The binder covers a mostly helical surface of a TetR-family transcriptional regulator from Micrococcaceae, where nonpolar patches lie among charged side chains. The starting design is a 63-residue minibinder with an aromatic-rich N-terminal loop and two helices joined by an acidic loop.

Target sequence: MDEMNLSPRERANAAVREFLSSRDWSAQTPARRRILAAFLQLATTRGFDSVTMRTLGRELDMKAPSIYSSFPQGKDEIVAESLRWFTHTFARDLLAGAEEAKSPEEYWAALVRFHLAQQLQRPEADLWDLLVATDKVARFLADEVRDEVGLWMGLHADMYAAAAEEMGYELPVRTTKVIFTLLDGAGRWAGWSGSDDDLAELLDHTVALTRSILEVGSGSRTLA

Starting binder: DYDDFFNDYFTKAILQPFLPYLEKELDKLQKDNPDDDEDKEDDPEIRAYRVRKIKKIIDFLTQ

Here is the predicted structure of the unmutated complex.
């Protein structure tokens, strides 16, 4: 068994696994998790720049020295760790589902379903979008944090490209951007009622929609 | 790189709902008001940095 014989999906999964191995996910203490959760709530409702160590302390019923005990670099560390933690959690949970796929079609569907469900259901996705959008404009994150997030975005796109290749398509950059725009912007078009049945229908519909986008947008198609 | 996946239109759509909060925070930071918050975030240099960040975002949104 040789790495040179890995399928495109196997290579994409291996790259994500390598990304995940860079950090010990069990290192977050209960205190750090409480602080990050409070930051999430305040940042998504008031904007992260209005969150201060004092407002965070009031939310947690803690004095600032207690927060600095968990995050010695203060707010900048909390922001960076929130972004990194959600990025890695997203990647880990996506990989777990994607590894179960038995075909490139199932892999594609797993990617789309997870991506859309996160965007519709998780406030962490809203926070992630907010922080990335803010850093695009204001460039407030350290370069290594920005590079780590950018690396993940590329690996995530490579998973779609791997499935597309195995289905006989070349996935152009423009088409990838259309698919990500659709999924990342789900709040603007999905009209999700909040029910599990409606979510299931949205997931199935969107898998079919992204397959159509792939077929229309492919720059070339290997004959079947 | 973010720019491969976040164009200016999408970035503006994400940030736009927070414009009122950013304007309120900018106004607060620029007033000479007493404040009981004595942590590092009241440091004049940190305050000036926050003002610059907020102005960049507001300028982007209101161009």

All structures and outcomes here come from computation, not laboratory measurement. Each trial edits the binder and is compared with the baseline, the best design so far.

Q: Is there any binding benefit from Tyr2→Arg?

A: None; it is a large predicted liability and is dropped. In the N-terminal loop, Tyr2 rests against target Val132, Asp135, Lys136, Arg146 and Val149 and hydrogen-bonds to Asp135. With arginine, the binder cannot be placed reliably. Losing the ring and adding positive charge near Lys136 and Arg146 may both matter.

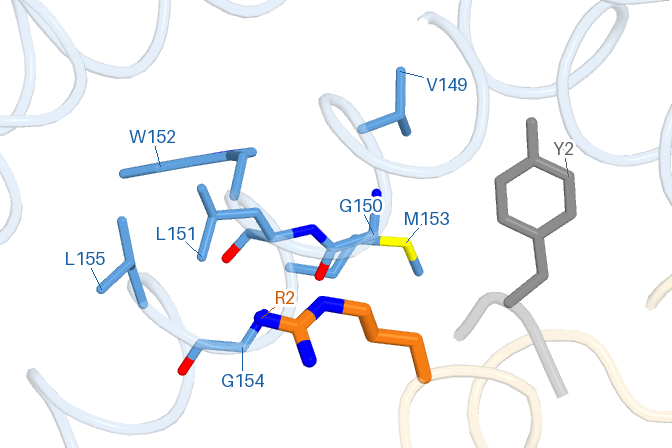
Tyr2→Arg overlaid on the earlier pose near target Val149 and Met153, with the old side chain gray, the new one orange and target residues blue. Throughout, dashed lines are the polar contacts of just the one model drawn; the discussion ignores those that don't recur across predictions.

Q: Does Lys53→Gly damage binding?

A: It does; predicted binding suffers badly, and the baseline stands. Lys53, in helix 2, forms a salt bridge with target Asp49 and lies against Phe140. The variant has no dependable docking position. Glycine offers no side chain for either contact and may also loosen the helix.

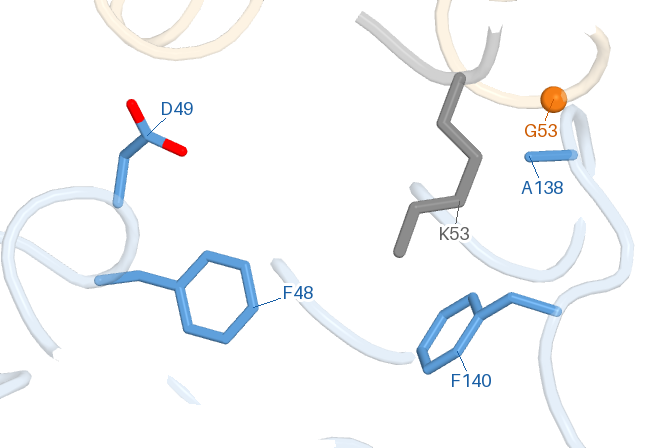
Lys53→Gly with target Phe48, Asp49, Ala138 and Phe140.

Q: May I ask whether Tyr21→Gln, Leu22→Tyr, Asp37→Tyr and Glu41→Ile together are bad news?

A: They are neither good nor bad for predicted binding, and are not kept. In helix 1, Gln21 only grazes target Arg46, where tyrosine packed, while Tyr22 makes fuller contact with target Asp49 than leucine did. In the connecting loop, Tyr37 comes just within reach of target Arg54, and Ile41 gives up the contact with target Met53. Gains and losses may cancel, or each may be small.

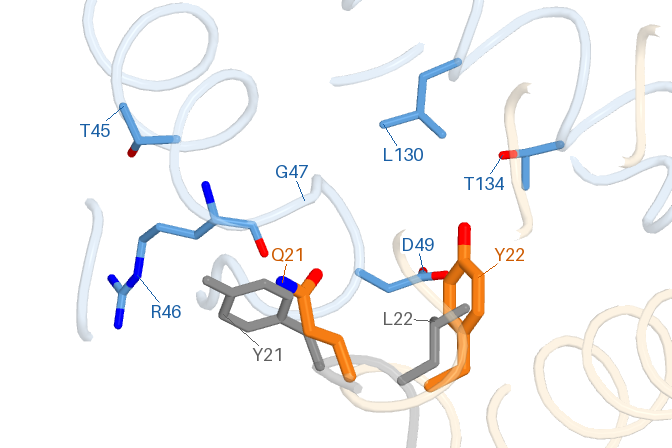
Leu22→Tyr and Tyr21→Gln with target Arg46 and Asp49.

Q: Does binding gain anything from Leu15→Gly?

A: No, the prediction is far worse, and the edit is discarded. Leu15 extends from helix 1 onto target Ala133 and Thr134. Without it, the binding arrangement becomes uncertain. Glycine probably leaves a gap over this largely nonpolar patch and weakens the helix.

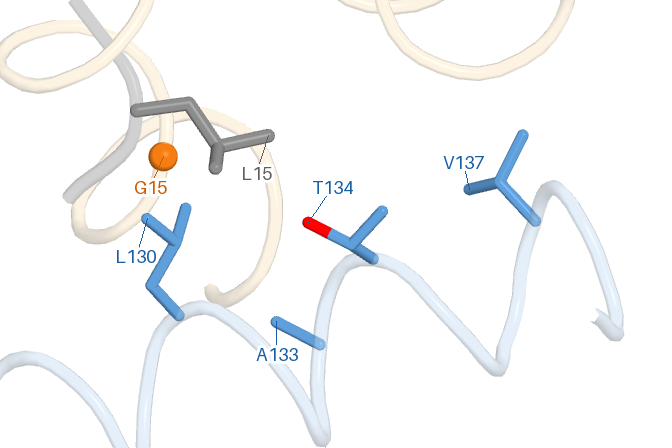
Leu15→Gly with target Leu130, Ala133, Thr134 and Val137.

Q: Is Ala13→Val harmful to binding?

A: Yes, severely so in the prediction, and alanine stays. Ala13, in helix 1, only brushes target Arg188, yet the valine variant yields no trustworthy pose. So faint a contact does not explain the result, though branched valine may fit the helix less comfortably.

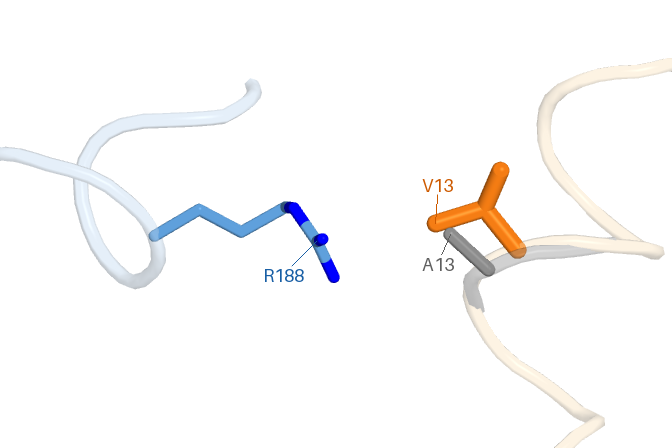
Ala13→Val overlaid on the earlier pose beside target Arg188.

Q: Would Tyr2→Met be bad news for the binder?

A: Yes, very bad news for predicted binding, so it is rejected. Methionine is nonpolar but lacks both the flat ring and the hydroxyl that tyrosine brings to the site around target Val132 and Asp135. Again the binder has no reliable placement. Since an uncharged replacement also fares badly, the loss of tyrosine itself seems to be the common problem.

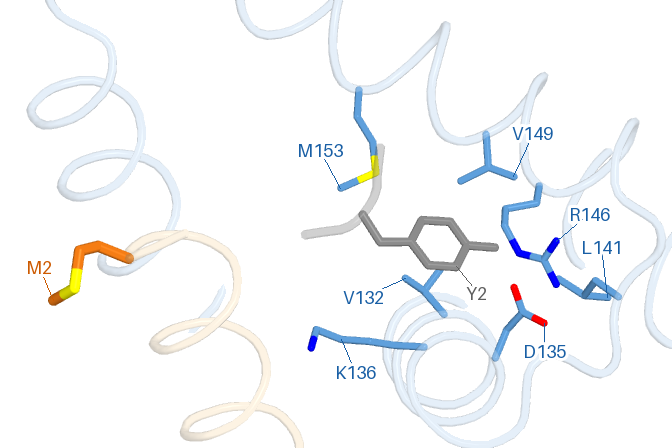
Tyr2→Met overlaid on the earlier pose among target Val132, Asp135, Lys136, Arg146 and Val149.

Q: Is anything gained by Asp1→His?

A: No benefit and no harm are predicted, and the baseline is unchanged. At the binder's N-terminus, histidine settles against target Gly150, which aspartate hardly reached. Binder Glu38 also gains a salt bridge to target Arg54. Evidently, extra contacts need not improve a design.

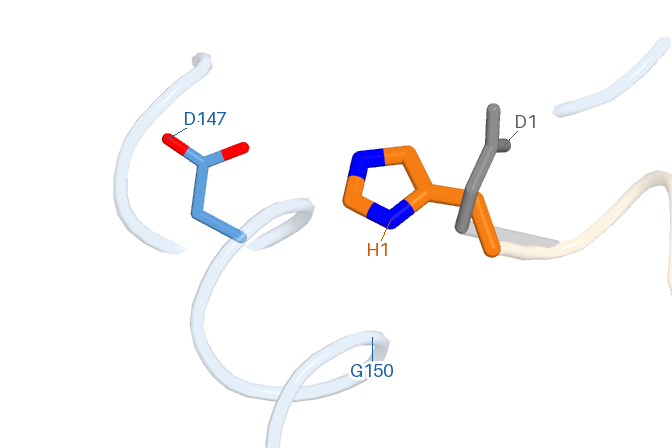
Asp1→His with target Asp147 and Gly150.

Q: Does Lys56→Leu hurt binding?

A: It does; modelled binding falls sharply, and lysine is retained. Lys56, in helix 2, only skims target Val137 and Ala138. Leucine might seem a match for these nonpolar neighbors, but the variant cannot be docked with confidence. The contacts do not reveal why.

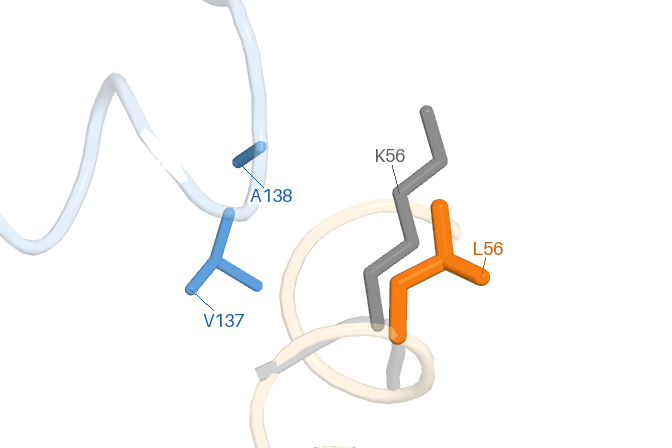
Lys56→Leu overlaid on the earlier pose near target Val137 and Ala138.

Q: Might Phe5→Met, Tyr21→Ser, Ile54→Tyr and Lys56→Phe together be bad news?

A: Yes, predicted binding is much poorer, and none is adopted. In the N-terminal loop, Phe5 covers target Met153, Ala157 and Phe180, whereas methionine keeps only Phe180. Ser21 loses target Arg46. In helix 2, Tyr54 meets target Asp49 as isoleucine did, and Phe56 presses on target Val137. Binder Asp3 also loses its salt bridge to target Lys136. Thinner nonpolar packing at position 5 and the replacement of Lys56 are both plausible causes, but this trial cannot separate them.

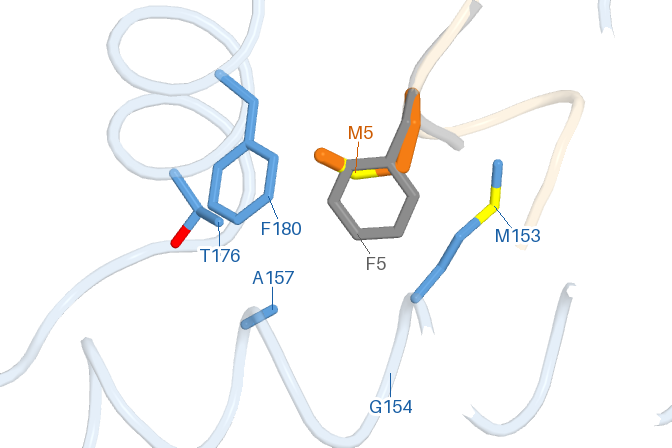
Phe5→Met with target Met153, Ala157 and Phe180.

Q: Does Tyr2→Trp offer a binding benefit?

A: None; it is a plain predicted liability and is set aside. Tryptophan holds no lasting contact with the target. Binder Asp3 loses its salt bridge to target Lys136, and binder Phe6 leaves target Met153. An aromatic ring alone is apparently not enough: tyrosine's size and hydrogen bonding seem to suit this site better than any replacement tried.

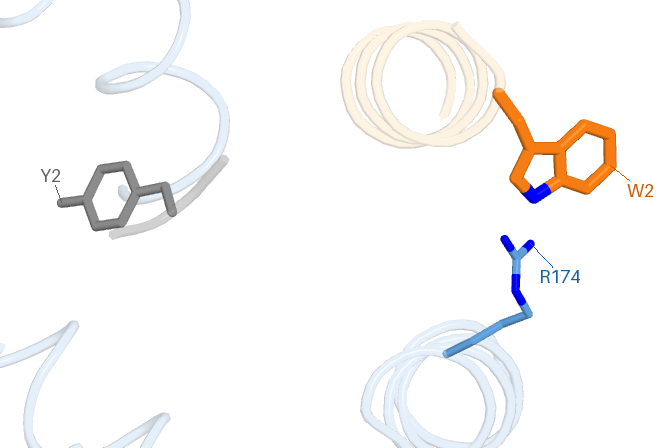
Tyr2→Trp near target Arg174, with the old binder overlaid on the new pose.

Q: Does Asp4→Phe damage binding?

A: It doesn't; predicted binding improves, and Phe4 joins the baseline. In the N-terminal loop, aspartate only grazes target Lys177, while phenylalanine lies across target Val173, Thr176 and Lys177. The ring probably buries nonpolar surface that aspartate left open, which can include the lysine's hydrocarbon stem. Elsewhere, binder Asp37 gains a salt bridge to target Arg54, and binder Phe6 slips off target Lys136.

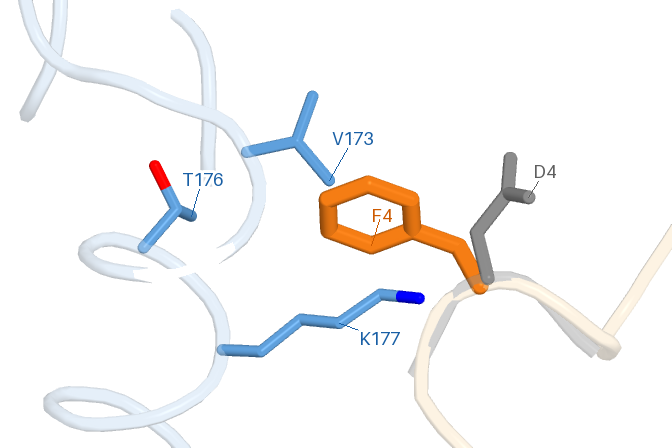
Asp4→Phe with target Val173, Thr176 and Lys177.

Q: Could I ask whether Phe4→Tyr, Asp37→Pro, Lys40→Pro and Lys53→Leu are bad news as a set?

A: Neither good nor bad, by the prediction, so the Phe4 baseline remains. Tyr4 keeps target Val173 and Lys177 but not Thr176. Pro37 gives up the salt bridge to target Arg54, and Pro40 lightly touches target Tyr68. Leu53 cannot pair with target Asp49 but still rests on Ala138 and Phe140. Binder Phe6 regains target Lys136, and binder Lys56 leans on target Ala138. Set beside the glycine result, this suggests that packing or helix stability at position 53 matters more than its salt bridge, though the other edits could be compensating.

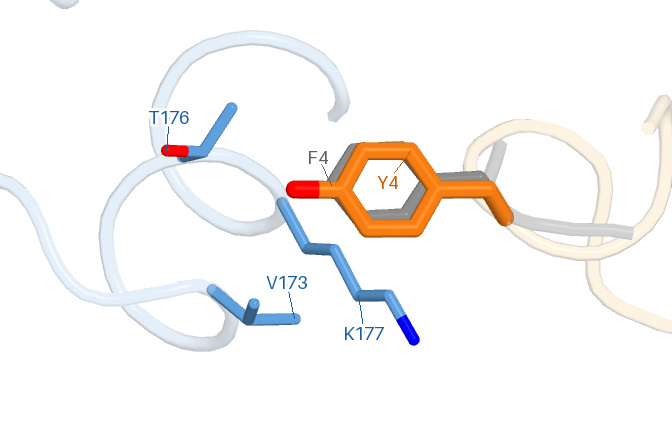
Phe4→Tyr with target Val173, Thr176 and Lys177.

Q: Is there any benefit from combining Phe18→Tyr, Asn33→Asp, Lys40→Pro and Lys53→Arg?

A: Yes, a predicted benefit, and all four enter the baseline. In helix 1, Tyr18 keeps the ring's contacts with target Thr44, Arg46, Gly47 and Leu130, loses Thr45, and adds a hydrogen bond to the Thr44 backbone. Asp33, like asparagine, stays off the target, while Pro40 sits against target Tyr68, which lysine did not engage. Arg53 preserves the salt bridge to target Asp49 and the packing on Ala138 and Phe140, and also reaches Phe48, despite the like charge of target Lys75 nearby. Binder Lys56 now rests on target Val137. The new hydrogen bond and broader packing may help, but no single edit can take the credit.

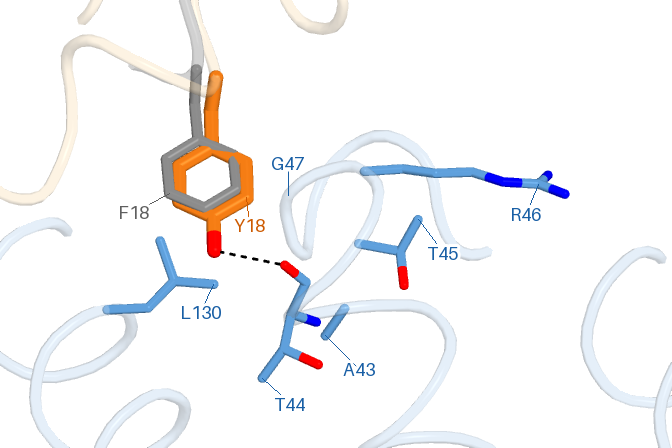
Phe18→Tyr with target Thr44, Arg46, Gly47 and Leu130.

Q: Does Phe6→Tyr weaken binding?

A: It doesn't; predicted binding is stable, and the edit is not carried forward. In the N-terminal loop, Phe6 nestles among target Trp128, Asp129, Val132, Ala133, Lys136 and Met153. Tyrosine still packs against Val132, Lys136 and Met153, and hydrogen-bonds to Trp128 and Asp129, with a backbone hydrogen bond to Lys136. Binder Asp36 and Asp39 also form salt bridges with target Arg54. The new bonds may merely repay the cost of taking polar groups out of water.

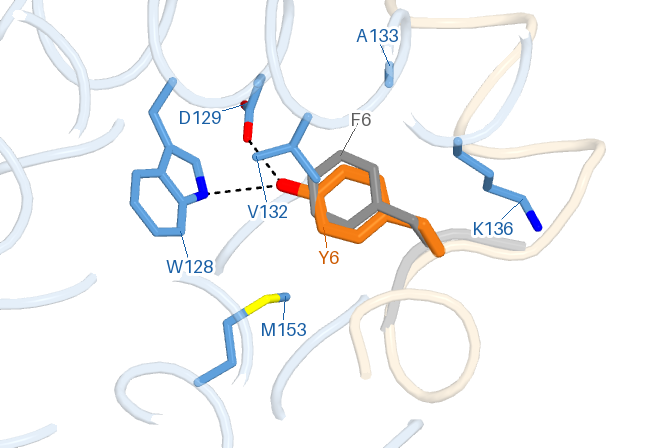
Phe6→Tyr with target Trp128, Asp129, Val132, Lys136 and Met153.

Q: And is Phe10→Gln bad news for binding?

A: It makes little predicted difference, and Phe10 stays. This helix 1 ring lies against target Asp184, whereas glutamine only brushes Thr181, Asp184 and Gly185. Binder Ala13 gains packing on target Arg188, and binder Phe6 loses target Asp129 and Ala133. A ring against a charged aspartate may have little to contribute.

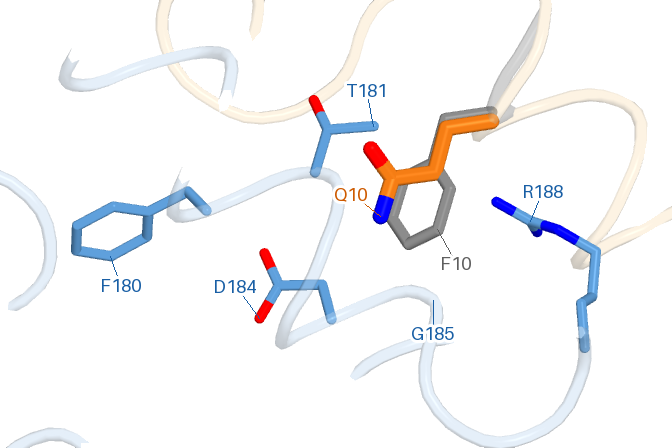
Phe10→Gln with target Thr181, Asp184 and Gly185.

Q: Does binding profit from Phe4→Pro, Asp8→Ser, Phe10→Val and Asp36→Glu together?

A: No, the set is a large predicted liability and is discarded. Pro4 abandons target Val173, Thr176 and Lys177. In helix 1, Ser8 loses the salt bridge to target Lys136, and Val10 no longer reaches target Asp184. Glu36 grazes target Arg54 just as aspartate did. Binder Phe6 loses target Asp129 and Ala133, and binder Glu25 leaves target Ser50. Removing the ring at position 4 is a likely contributor, given its earlier benefit, but the blame may be shared.

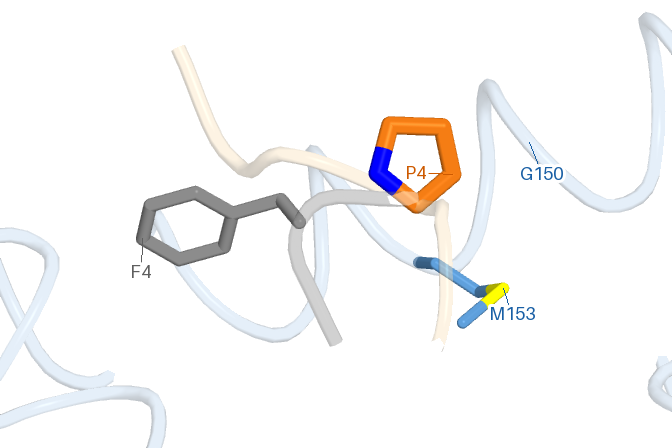
Phe4→Pro near target Gly150 and Met153, with the old binder overlaid on the new pose.

Q: Do Asn7→Phe, Phe10→Glu, Leu15→Asn and Arg53→Tyr together damage binding?

A: They do; predicted binding suffers heavily, and the baseline holds. No reliable complex emerges, so only the old contacts offer clues. Asn7, in the N-terminal loop, scarcely meets target Lys136. Glu10 would put negative charge beside target Asp184, Asn15 would replace leucine's nonpolar contact with target Ala133, and Tyr53 cannot form a salt bridge with target Asp49. Any of the edits could contribute.

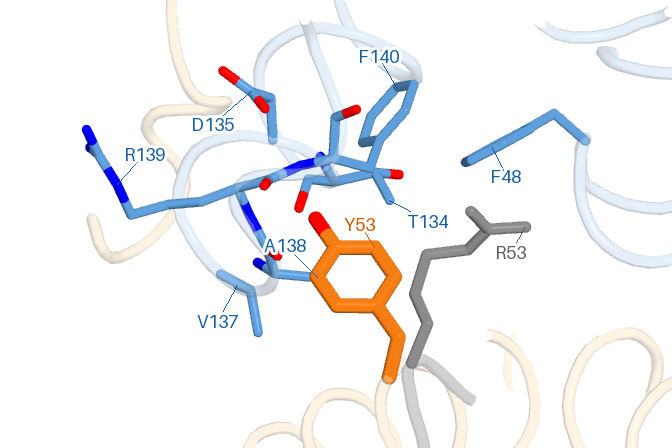
Arg53→Tyr overlaid on the earlier pose near target Phe48, Ala138 and Phe140.

The best design overall carries Asp4→Phe, Phe18→Tyr, Asn33→Asp, Lys40→Pro and Lys53→Arg. Its predicted binding is far better than that of the starting design, and its interface is modelled with confidence.

Final binder: DYDFFFNDYFTKAILQPYLPYLEKELDKLQKDDPDDDEDPEDDPEIRAYRVRRIKKIIDFLTQ

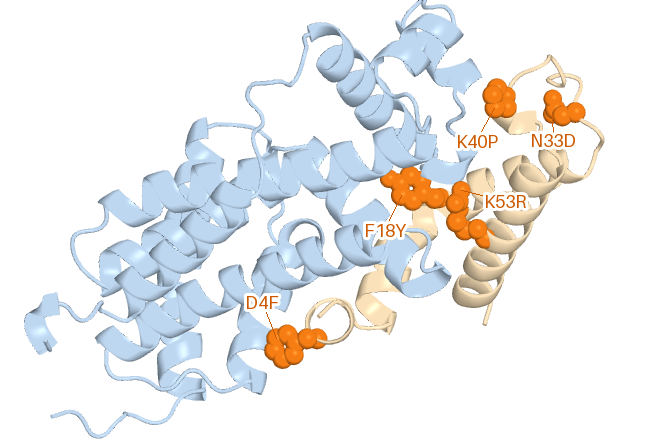
The whole final complex, with the target pale blue, the binder pale orange and side chains that differ from the start as orange spheres.

Q: What does this target want from a binder?

A: The predictions favor an aromatic N-terminal loop. Tyrosine belongs at position 2, between target Val132, Asp135 and Val149, and a ring at position 4, over target Val173 and Lys177. The modelled interface also has Phe5 on target Met153 and Phe180, and either phenylalanine or tyrosine at position 6. Binder Asp3 and Asp8 pair with target Lys136, though neither is tested alone.

Along the helices, the predictions favor small Ala13, nonpolar Leu15 against target Ala133, Lys56 near target Val137, and a long side chain at position 53 over target Ala138 and Phe140. Arg53, Tyr18 and Pro40 are supported only as a group, together with Asp33. Position 1 tolerates histidine and position 10 glutamine, while extra salt bridges to target Arg54 bring no consistent gain.

The predictions argue against replacing Tyr2, putting glycine at position 15 or 53, and assuming that lightly contacting residues such as Ala13 and Lys56 can safely become more hydrophobic.